The starting design is a 64-residue minibinder of three helices, modelled against a Streptococcus ToxN/AbiQ family toxin from a type III toxin-antitoxin system. Its first two helices lie against the target's strands and neighbouring short helices.

Target: MTEFSFHFISDSYINYLRKKEPHIQENKKGTRPYLVLGVAINGLEYYIPFSSPKFIENETGEITYSAPKIHKNLFHTLSRVNSEGKVEYLGNLLINNMLPAPLTEVDFIDFKELFATDKQYAILLSKQYDVVKNDIEKIVAQALKVYNMRVGVGELSDLNPYQTLIKNQCCDFQLLELMKSNYEK

Starting design: MDLLQQIHFLILGLSPEQLAEVLKEFRKLKKKVKENKKNPDPEKKKEIEKEMKELLKKVKKIKQ

In silico complex, binder last:
């Protein structure tokens, strides 16, 4: 079973990347969590940002989950069945925005520390952790596919509509890898 | 393989209790690595590598 962990990433590093890659999410003053997978993608550990769940009212007045407005292959929705038998949506892993980072700019999320300072947030992350544990092999497979699709598009001079969508909706992973290398100089 | 990277790979997936045993040491070590990159000192580098090896041994024992 693939090992994984939740990390925070420094604002300085995220802001550095955002100067050239606008797809990268706001870091929320160091409070955006990232999932790090215990696998190598192009020899590097990648960090996948979490996003909060969003809900909308449908035409019949029911509150329904609003998925990210990107291609379904580019994210992983975290959900579970709660104690009342209802589906509980916990948010998304935005695989399209995954990024490599220097070890000196990342830190493990200590759930005990977080529970003391922001109980509701710590509870959410604990629920997400349990779902990720069950989904980890699917998440790894999806991350590898997304990486390969995006890199493959970057080598092409002419793009079809799907390739254009991939280019528009994913970070330029090779650019991020070069930026990480330059940051570590 | 970089020793710091090896330690990181091994502590992925540690329980909260296990992580608590090593997290302060790992954070301190990362700070020393970052500072030594900024102000290189061969003697401090050797001390840091010794601390890395000690932490690596500790993490291996926790996982076994």

Binder H8, I11, L12, L19, L23 and F26 gather around target F108, while binder R27 and K34 pair with acidic side chains nearby. All structures and outcomes here are computed, with each verdict resting on a predicted interface's score rather than an experiment. Mutated positions always belong to the binder.

Trial 1 changes K to Q at position 30, where the lysine hydrogen-bonds to the backbone of target V106, and M to E at position 52, in helix 3 without steady target contact. The modelled interaction gets stronger. Q30 bonds to the backbone of both target L103 and V106, and binder V33 gains packing on target T104, although binder R27 and K37 lose some contact. An amide can both donate and accept hydrogen bonds, which may suit this exposed backbone, but neither mutation is tested alone. Both carry forward.

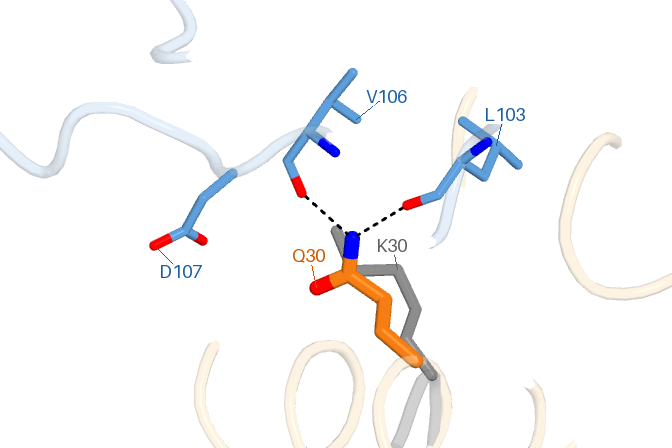
K to Q at position 30 beside target L103, V106 and D107, with the old side chain gray, the new one orange and target residues blue. These views use one predicted model apiece and draw its polar contacts as dashes; the discussion ignores those that don't recur across predictions.

Trial 2 makes F to E at position 9 and L to I at position 19. The old residues rest on target G38 and V39, and on target F108, respectively. Predicted binding is about the same, so the best design so far stands. I19 still touches F108, E9 sits near the like charge of target E45, and binder P16 gains contact with target Y129. The ring at position 9 appears dispensable.

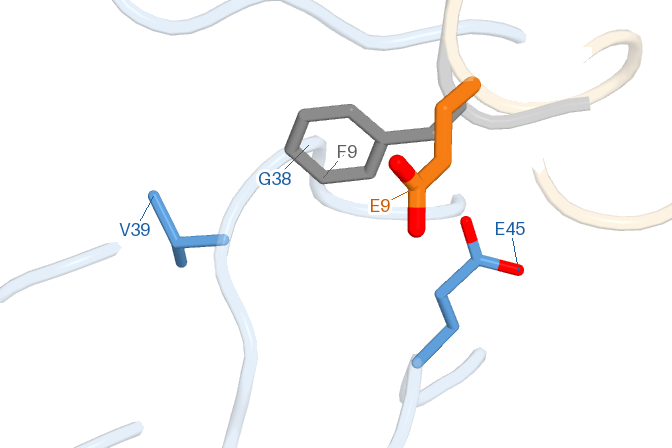
F to E at position 9, with target G38, V39 and E45.

Trial 3 combines H to F at position 8, I to P at position 11 and L to Y at position 12. All three old residues touch target F108, and binder H8 also hydrogen-bonds to target H7 and E45. The variant is predicted to bind far worse, with no reliable placement on the target. Phenylalanine cannot make those hydrogen bonds, and proline may distort the end of helix 1.

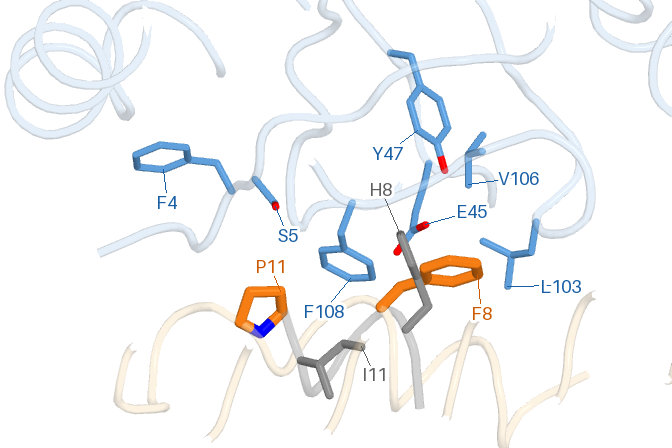
H to F at position 8 and I to P at position 11, overlaid on the earlier pose near target E45, L103 and F108.

Trial 4 changes L to Q at position 4, R to E at position 27 and K to Q at position 34. The leucine lies on target L103, the arginine forms salt bridges with target D107 and E113, and the lysine forms one with target E105. These mutations are expected to reduce affinity greatly. The bridges vanish, E27 faces the like charge of D107, and Q4 only grazes L103. Several other helix 2 contacts also go, plausibly because the charges no longer complement each other.

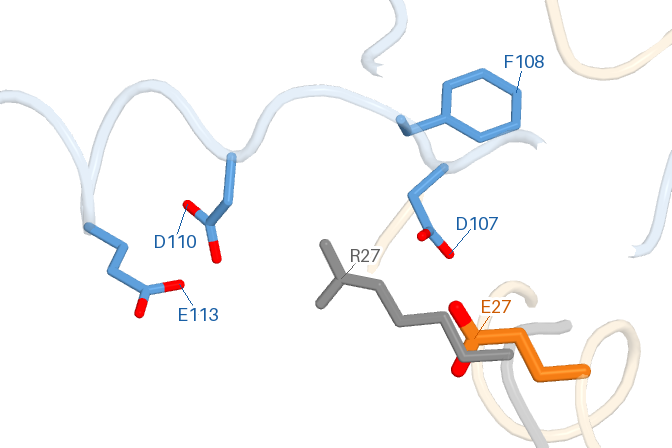
R to E at position 27, with target D107, F108, D110 and E113.

Trial 5 introduces L to H at position 23, R to W at position 27 and K to R at position 37. Beforehand, the leucine contacts target F108 and D110, the arginine bridges target D107 and E113, and the lysine skims target T104 and E184. The result is far inferior by the score. H23 keeps only F108, W27 leans on D107, and R37 remains marginal. A bulky neutral ring is probably a poor substitute for the charge pairing.

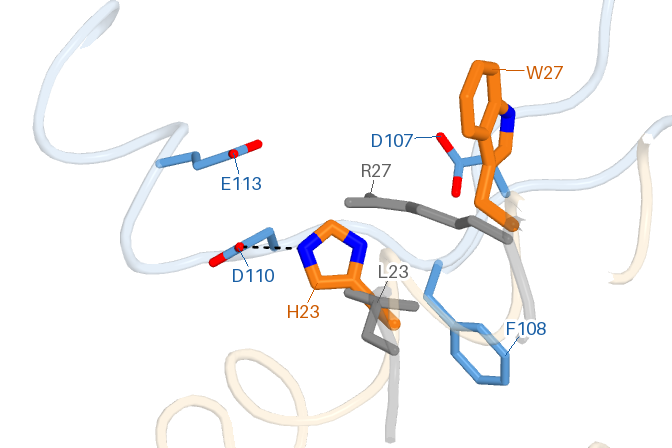
L to H at position 23 and R to W at position 27, with target D107, F108, D110 and E113.

Trial 6 makes L to I at position 12, P to V at position 16 and K to R at position 37. The leucine, in the loop after helix 1, touches target F108; the other two have little or no target contact. The set is predicted to be helpful. I12 settles against target E3, F4, V36 and G38, and binder G13 adds a backbone hydrogen bond to target S5, while V16 and R37 remain peripheral. The branched isoleucine may seat the loop better along the target strand, though its share is not isolated. All three join the best design so far.

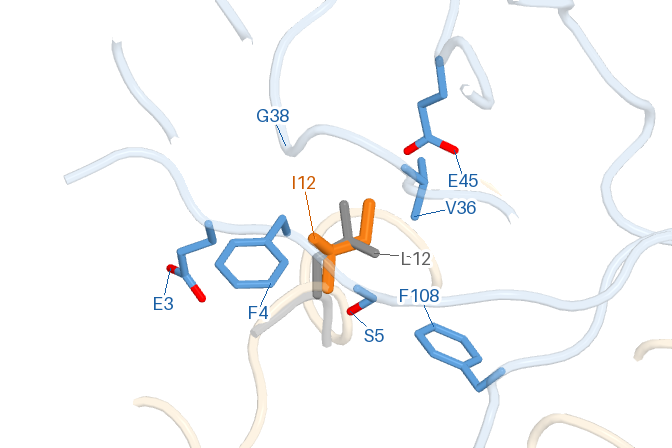
L to I at position 12, with target E3, F4, V36, G38 and F108.

Trial 7 changes L to Y at position 4, which contacts target L103, and R to Q at position 27, the partner of target D107 and E113. The modelled interaction gets weaker. Y4 still lies on L103, but Q27 finds no steady partner, and binder H8 loses its bond to target H7. The missing positive charge is a likely contributor.

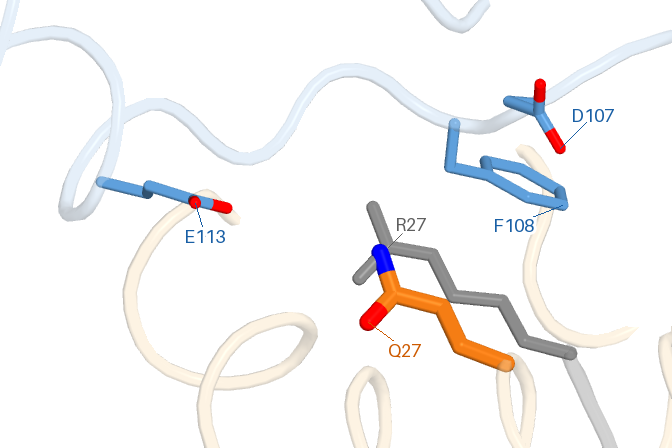
R to Q at position 27, with target D107, F108 and E113.

Trial 8 pairs Q to N at position 30 with R to N at position 37. The glutamine bonds to the backbone of target L103 and V106, and the arginine brushes target T104 and E184. This design is predicted to bind worse. N30 keeps only the L103 bond, N37 stays marginal, and the binder loop loses contact with target G38 and S5. Asparagine, one carbon shorter than glutamine, may be unable to span both backbone sites.

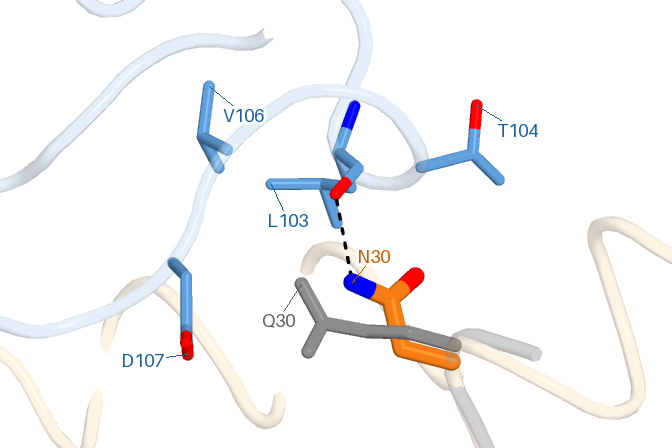
Q to N at position 30, with target L103, T104 and V106.

Trial 9 makes H to R at position 8 and F to L at position 9. The histidine bonds to target H7 and E45 and packs against target L103 and F108; the phenylalanine covers target G38 and E45. A large drop in affinity is expected. R8 gains a salt bridge with E45 and a hydrogen bond to target Y47 but leaves L103 and F108, and L9 hardly reaches E45. The added polar contacts apparently cannot replace the compact ring's fit.

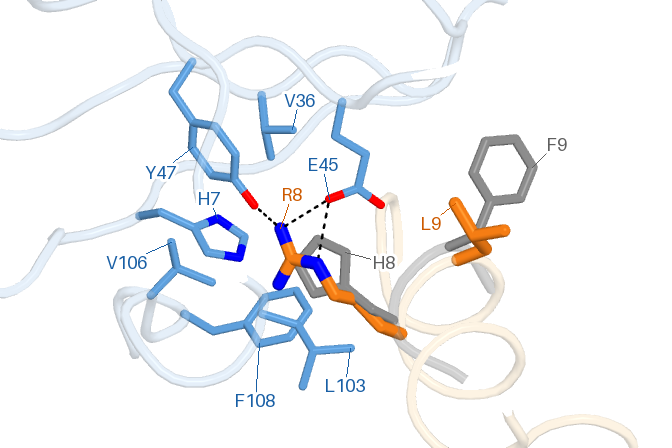
H to R at position 8 and F to L at position 9, with target H7, E45, Y47 and F108.

Trial 10 changes L to N at position 14, a loop residue grazing target E3, and Q to V at position 30, which bonds to the backbone of target L103 and V106. The pair is predicted to be very harmful, and the binder's placement becomes uncertain. Valine has no side-chain group for those bonds, and losing the leucine might also unsettle the binder's own fold.

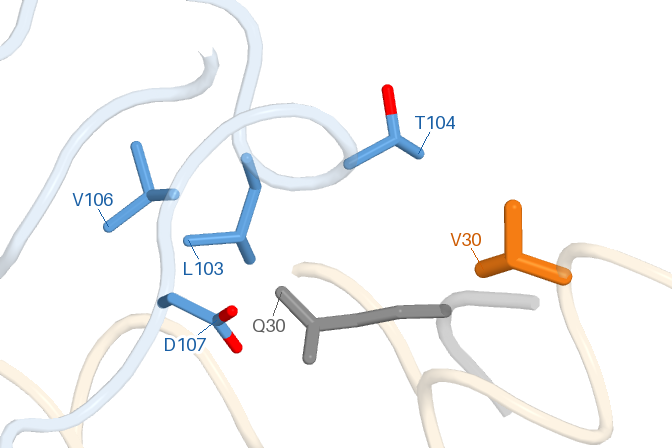
Q to V at position 30, with target L103, T104 and V106.

Trial 11 brings F to Q at position 9, which sits on target G38 and E45, and I to M at position 11, which sits on target F108. The variant is superior by the score and becomes the best design so far. Q9 only brushes E45, while M11 keeps the F108 contact. Flexible methionine might fit the ring more closely, but the contacts do not explain the gain.

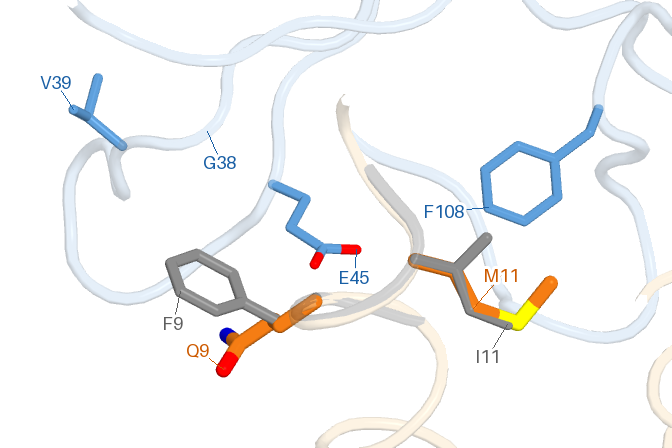
F to Q at position 9 and I to M at position 11, with target G38, E45 and F108.

Trial 12 makes R to H at position 27 and K to L at position 34, replacing the residues paired with target D107 and E113, and with target E105. The modelled interaction gets much weaker. H27 hardly reaches the target, and L34 retains only the lysine's packing on target T104. Shorter, largely neutral side chains seem ill suited to this acidic surface.

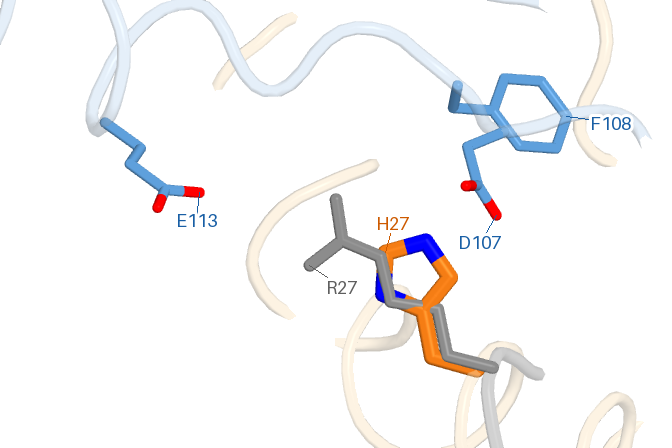
R to H at position 27, with target D107, F108 and E113.

Trial 13 changes M to V at position 11, on target F108, and I to K at position 12, on target E3, F4, V36 and G38. Predicted binding is far worse. V11 still touches F108. K12 shifts toward F108, bridges to target E45 and bonds to the backbone of target L37, while binder G13 loses its bond to target S5. The new salt bridge may come at the cost of the loop's fit against the strand.

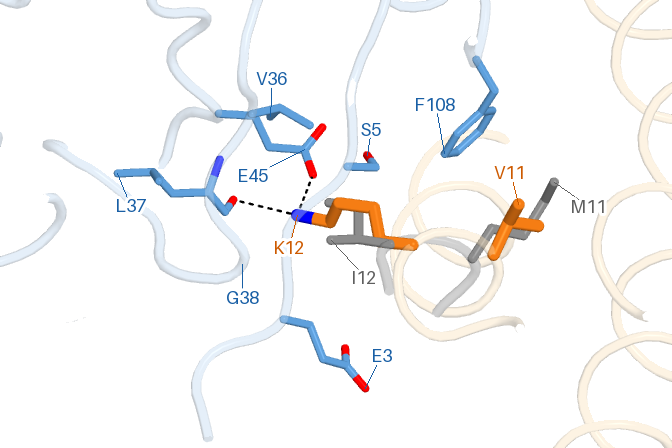
M to V at position 11 and I to K at position 12, with target V36, L37, E45 and F108.

Trial 14 combines H to V at position 8 with L to K at position 19. Both old residues contact target F108, and the histidine also bonds to target H7 and E45. The design is far inferior by the score, with no dependable binding pose. Lost hydrogen bonds and a charge in the hydrophobic cluster could each contribute.

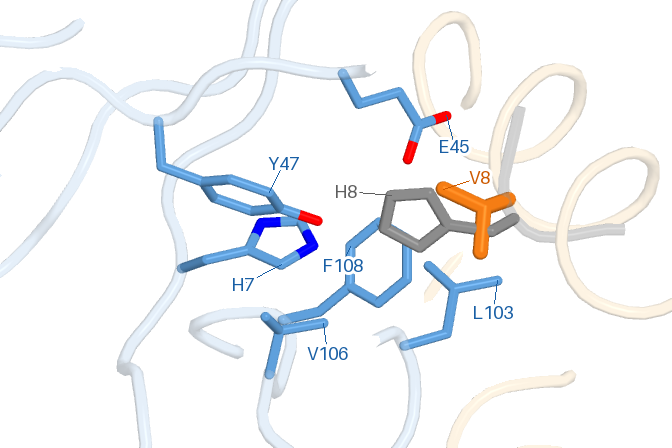
H to V at position 8, overlaid on the earlier pose near target H7, E45 and F108.

Trial 15 makes Q to I at position 5, against target L103, and G to K at position 13, whose backbone bonds to target F4 and S5. The mutations are expected to reduce affinity. I5 keeps the L103 contact, but K13 lacks both backbone bonds and rests on target E3, which loses its salt bridge with binder K63. Glycine probably allows a loop conformation that larger residues resist.

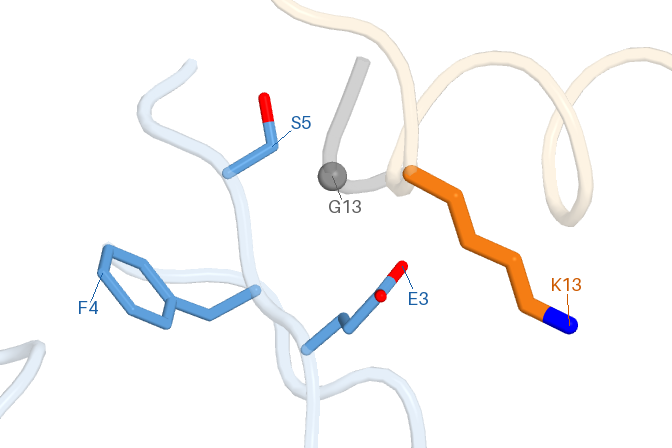
G to K at position 13, with target E3, F4 and S5.

Trial 16 changes L to R at position 23, R to N at position 27 and K to E at position 34. The leucine lies on target F108 and D110, and the two basic residues bridge target D107, E113 and E105. The variant is predicted to bind worse. R23 takes over the D107 and E113 bridges and adds D110, but no longer packs on F108. N27 makes little contact, and E34 meets the like charge of E105. Relocating the arginine apparently cannot offset these costs.

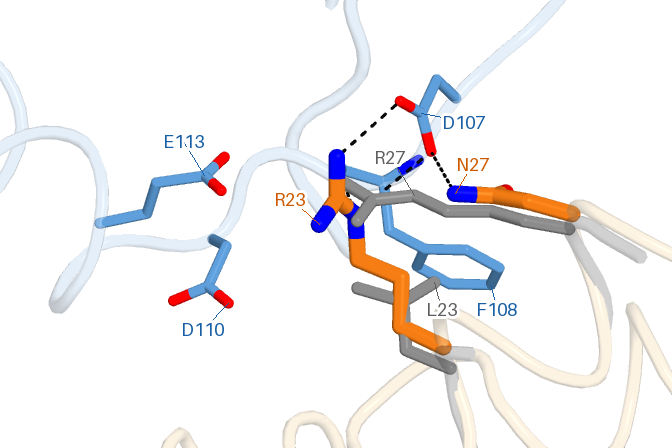
L to R at position 23 and R to N at position 27, with target D107, F108, D110 and E113.

Trial 17 makes Q to E at position 5, which touches target L103, and R to Q at position 37, which skims target T104 and E184. The pair is predicted to be harmless but no better, and is not carried forward. E5 still touches L103 and Q37 brushes T104, suggesting that both positions are tolerant.

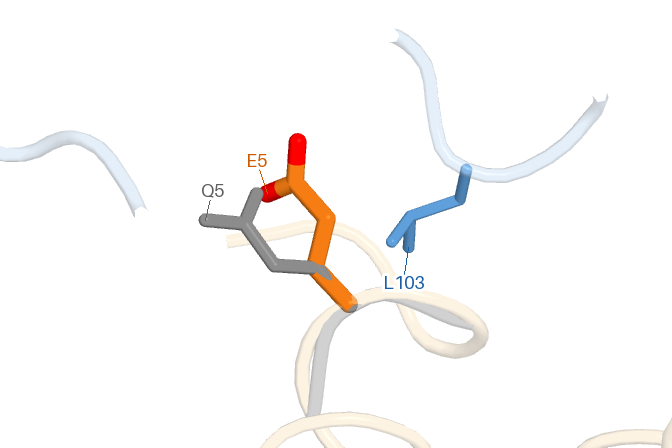
Q to E at position 5, with target L103.

Trial 18 changes Q to F at position 9, which grazes target E45, and K to F at position 34, the partner of target E105. The modelled interaction gets weaker. F9 packs on target G38, V39 and E45 and adds a backbone bond to E45, while F34 lies on target T104 without the salt bridge. That lost bridge may outweigh the added packing, though the restored F9 could also contribute.

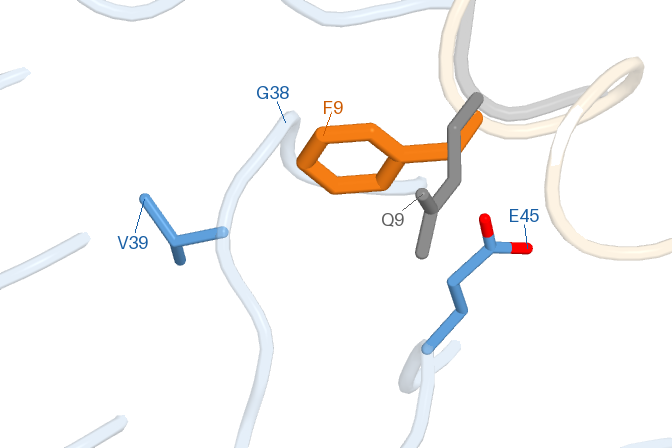
Q to F at position 9, with target G38, V39 and E45.

The best design overall comes from trial 11 and retains the mutations of trials 1 and 6. It has a confidently modelled interface and is predicted to bind far better than the start.

Final design: MDLLQQIHQLMIGLSVEQLAEVLKEFRKLQKKVKENRKNPDPEKKKEIEKEEKELLKKVKKIKQ

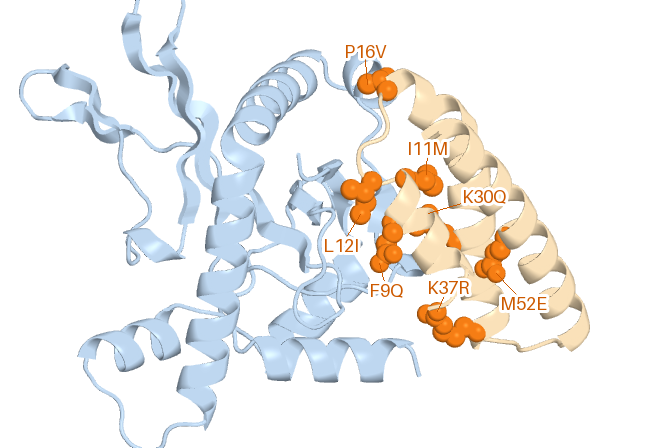
The final complex, with the target pale blue, the binder pale orange and side chains that differ from the start as orange spheres.

The predictions favor a hydrophobic cluster around target F108, supplied by binder M11, L19, L23 and F26. Beside it they favor histidine at position 8, combining packing with hydrogen bonds to target H7 and E45. In the loop, isoleucine at 12 and glycine at 13 suit the target strand at F4 and S5. Helix 2 does best with glutamine at 30 reaching the backbone of target L103 and V106, arginine at 27 for target D107 and E113, and lysine at 34 for target E105. Binder positions 5, 9 and 37 appear more forgiving.

The predictions disfavor neutralizing or reversing the charges at 27 and 34, shortening the side chain at 30, replacing the histidine or loop glycine, and trading hydrophobic fit for a new salt bridge. Because every trial changes several residues at once, these preferences are inferences, best supported where different replacements at one position agree.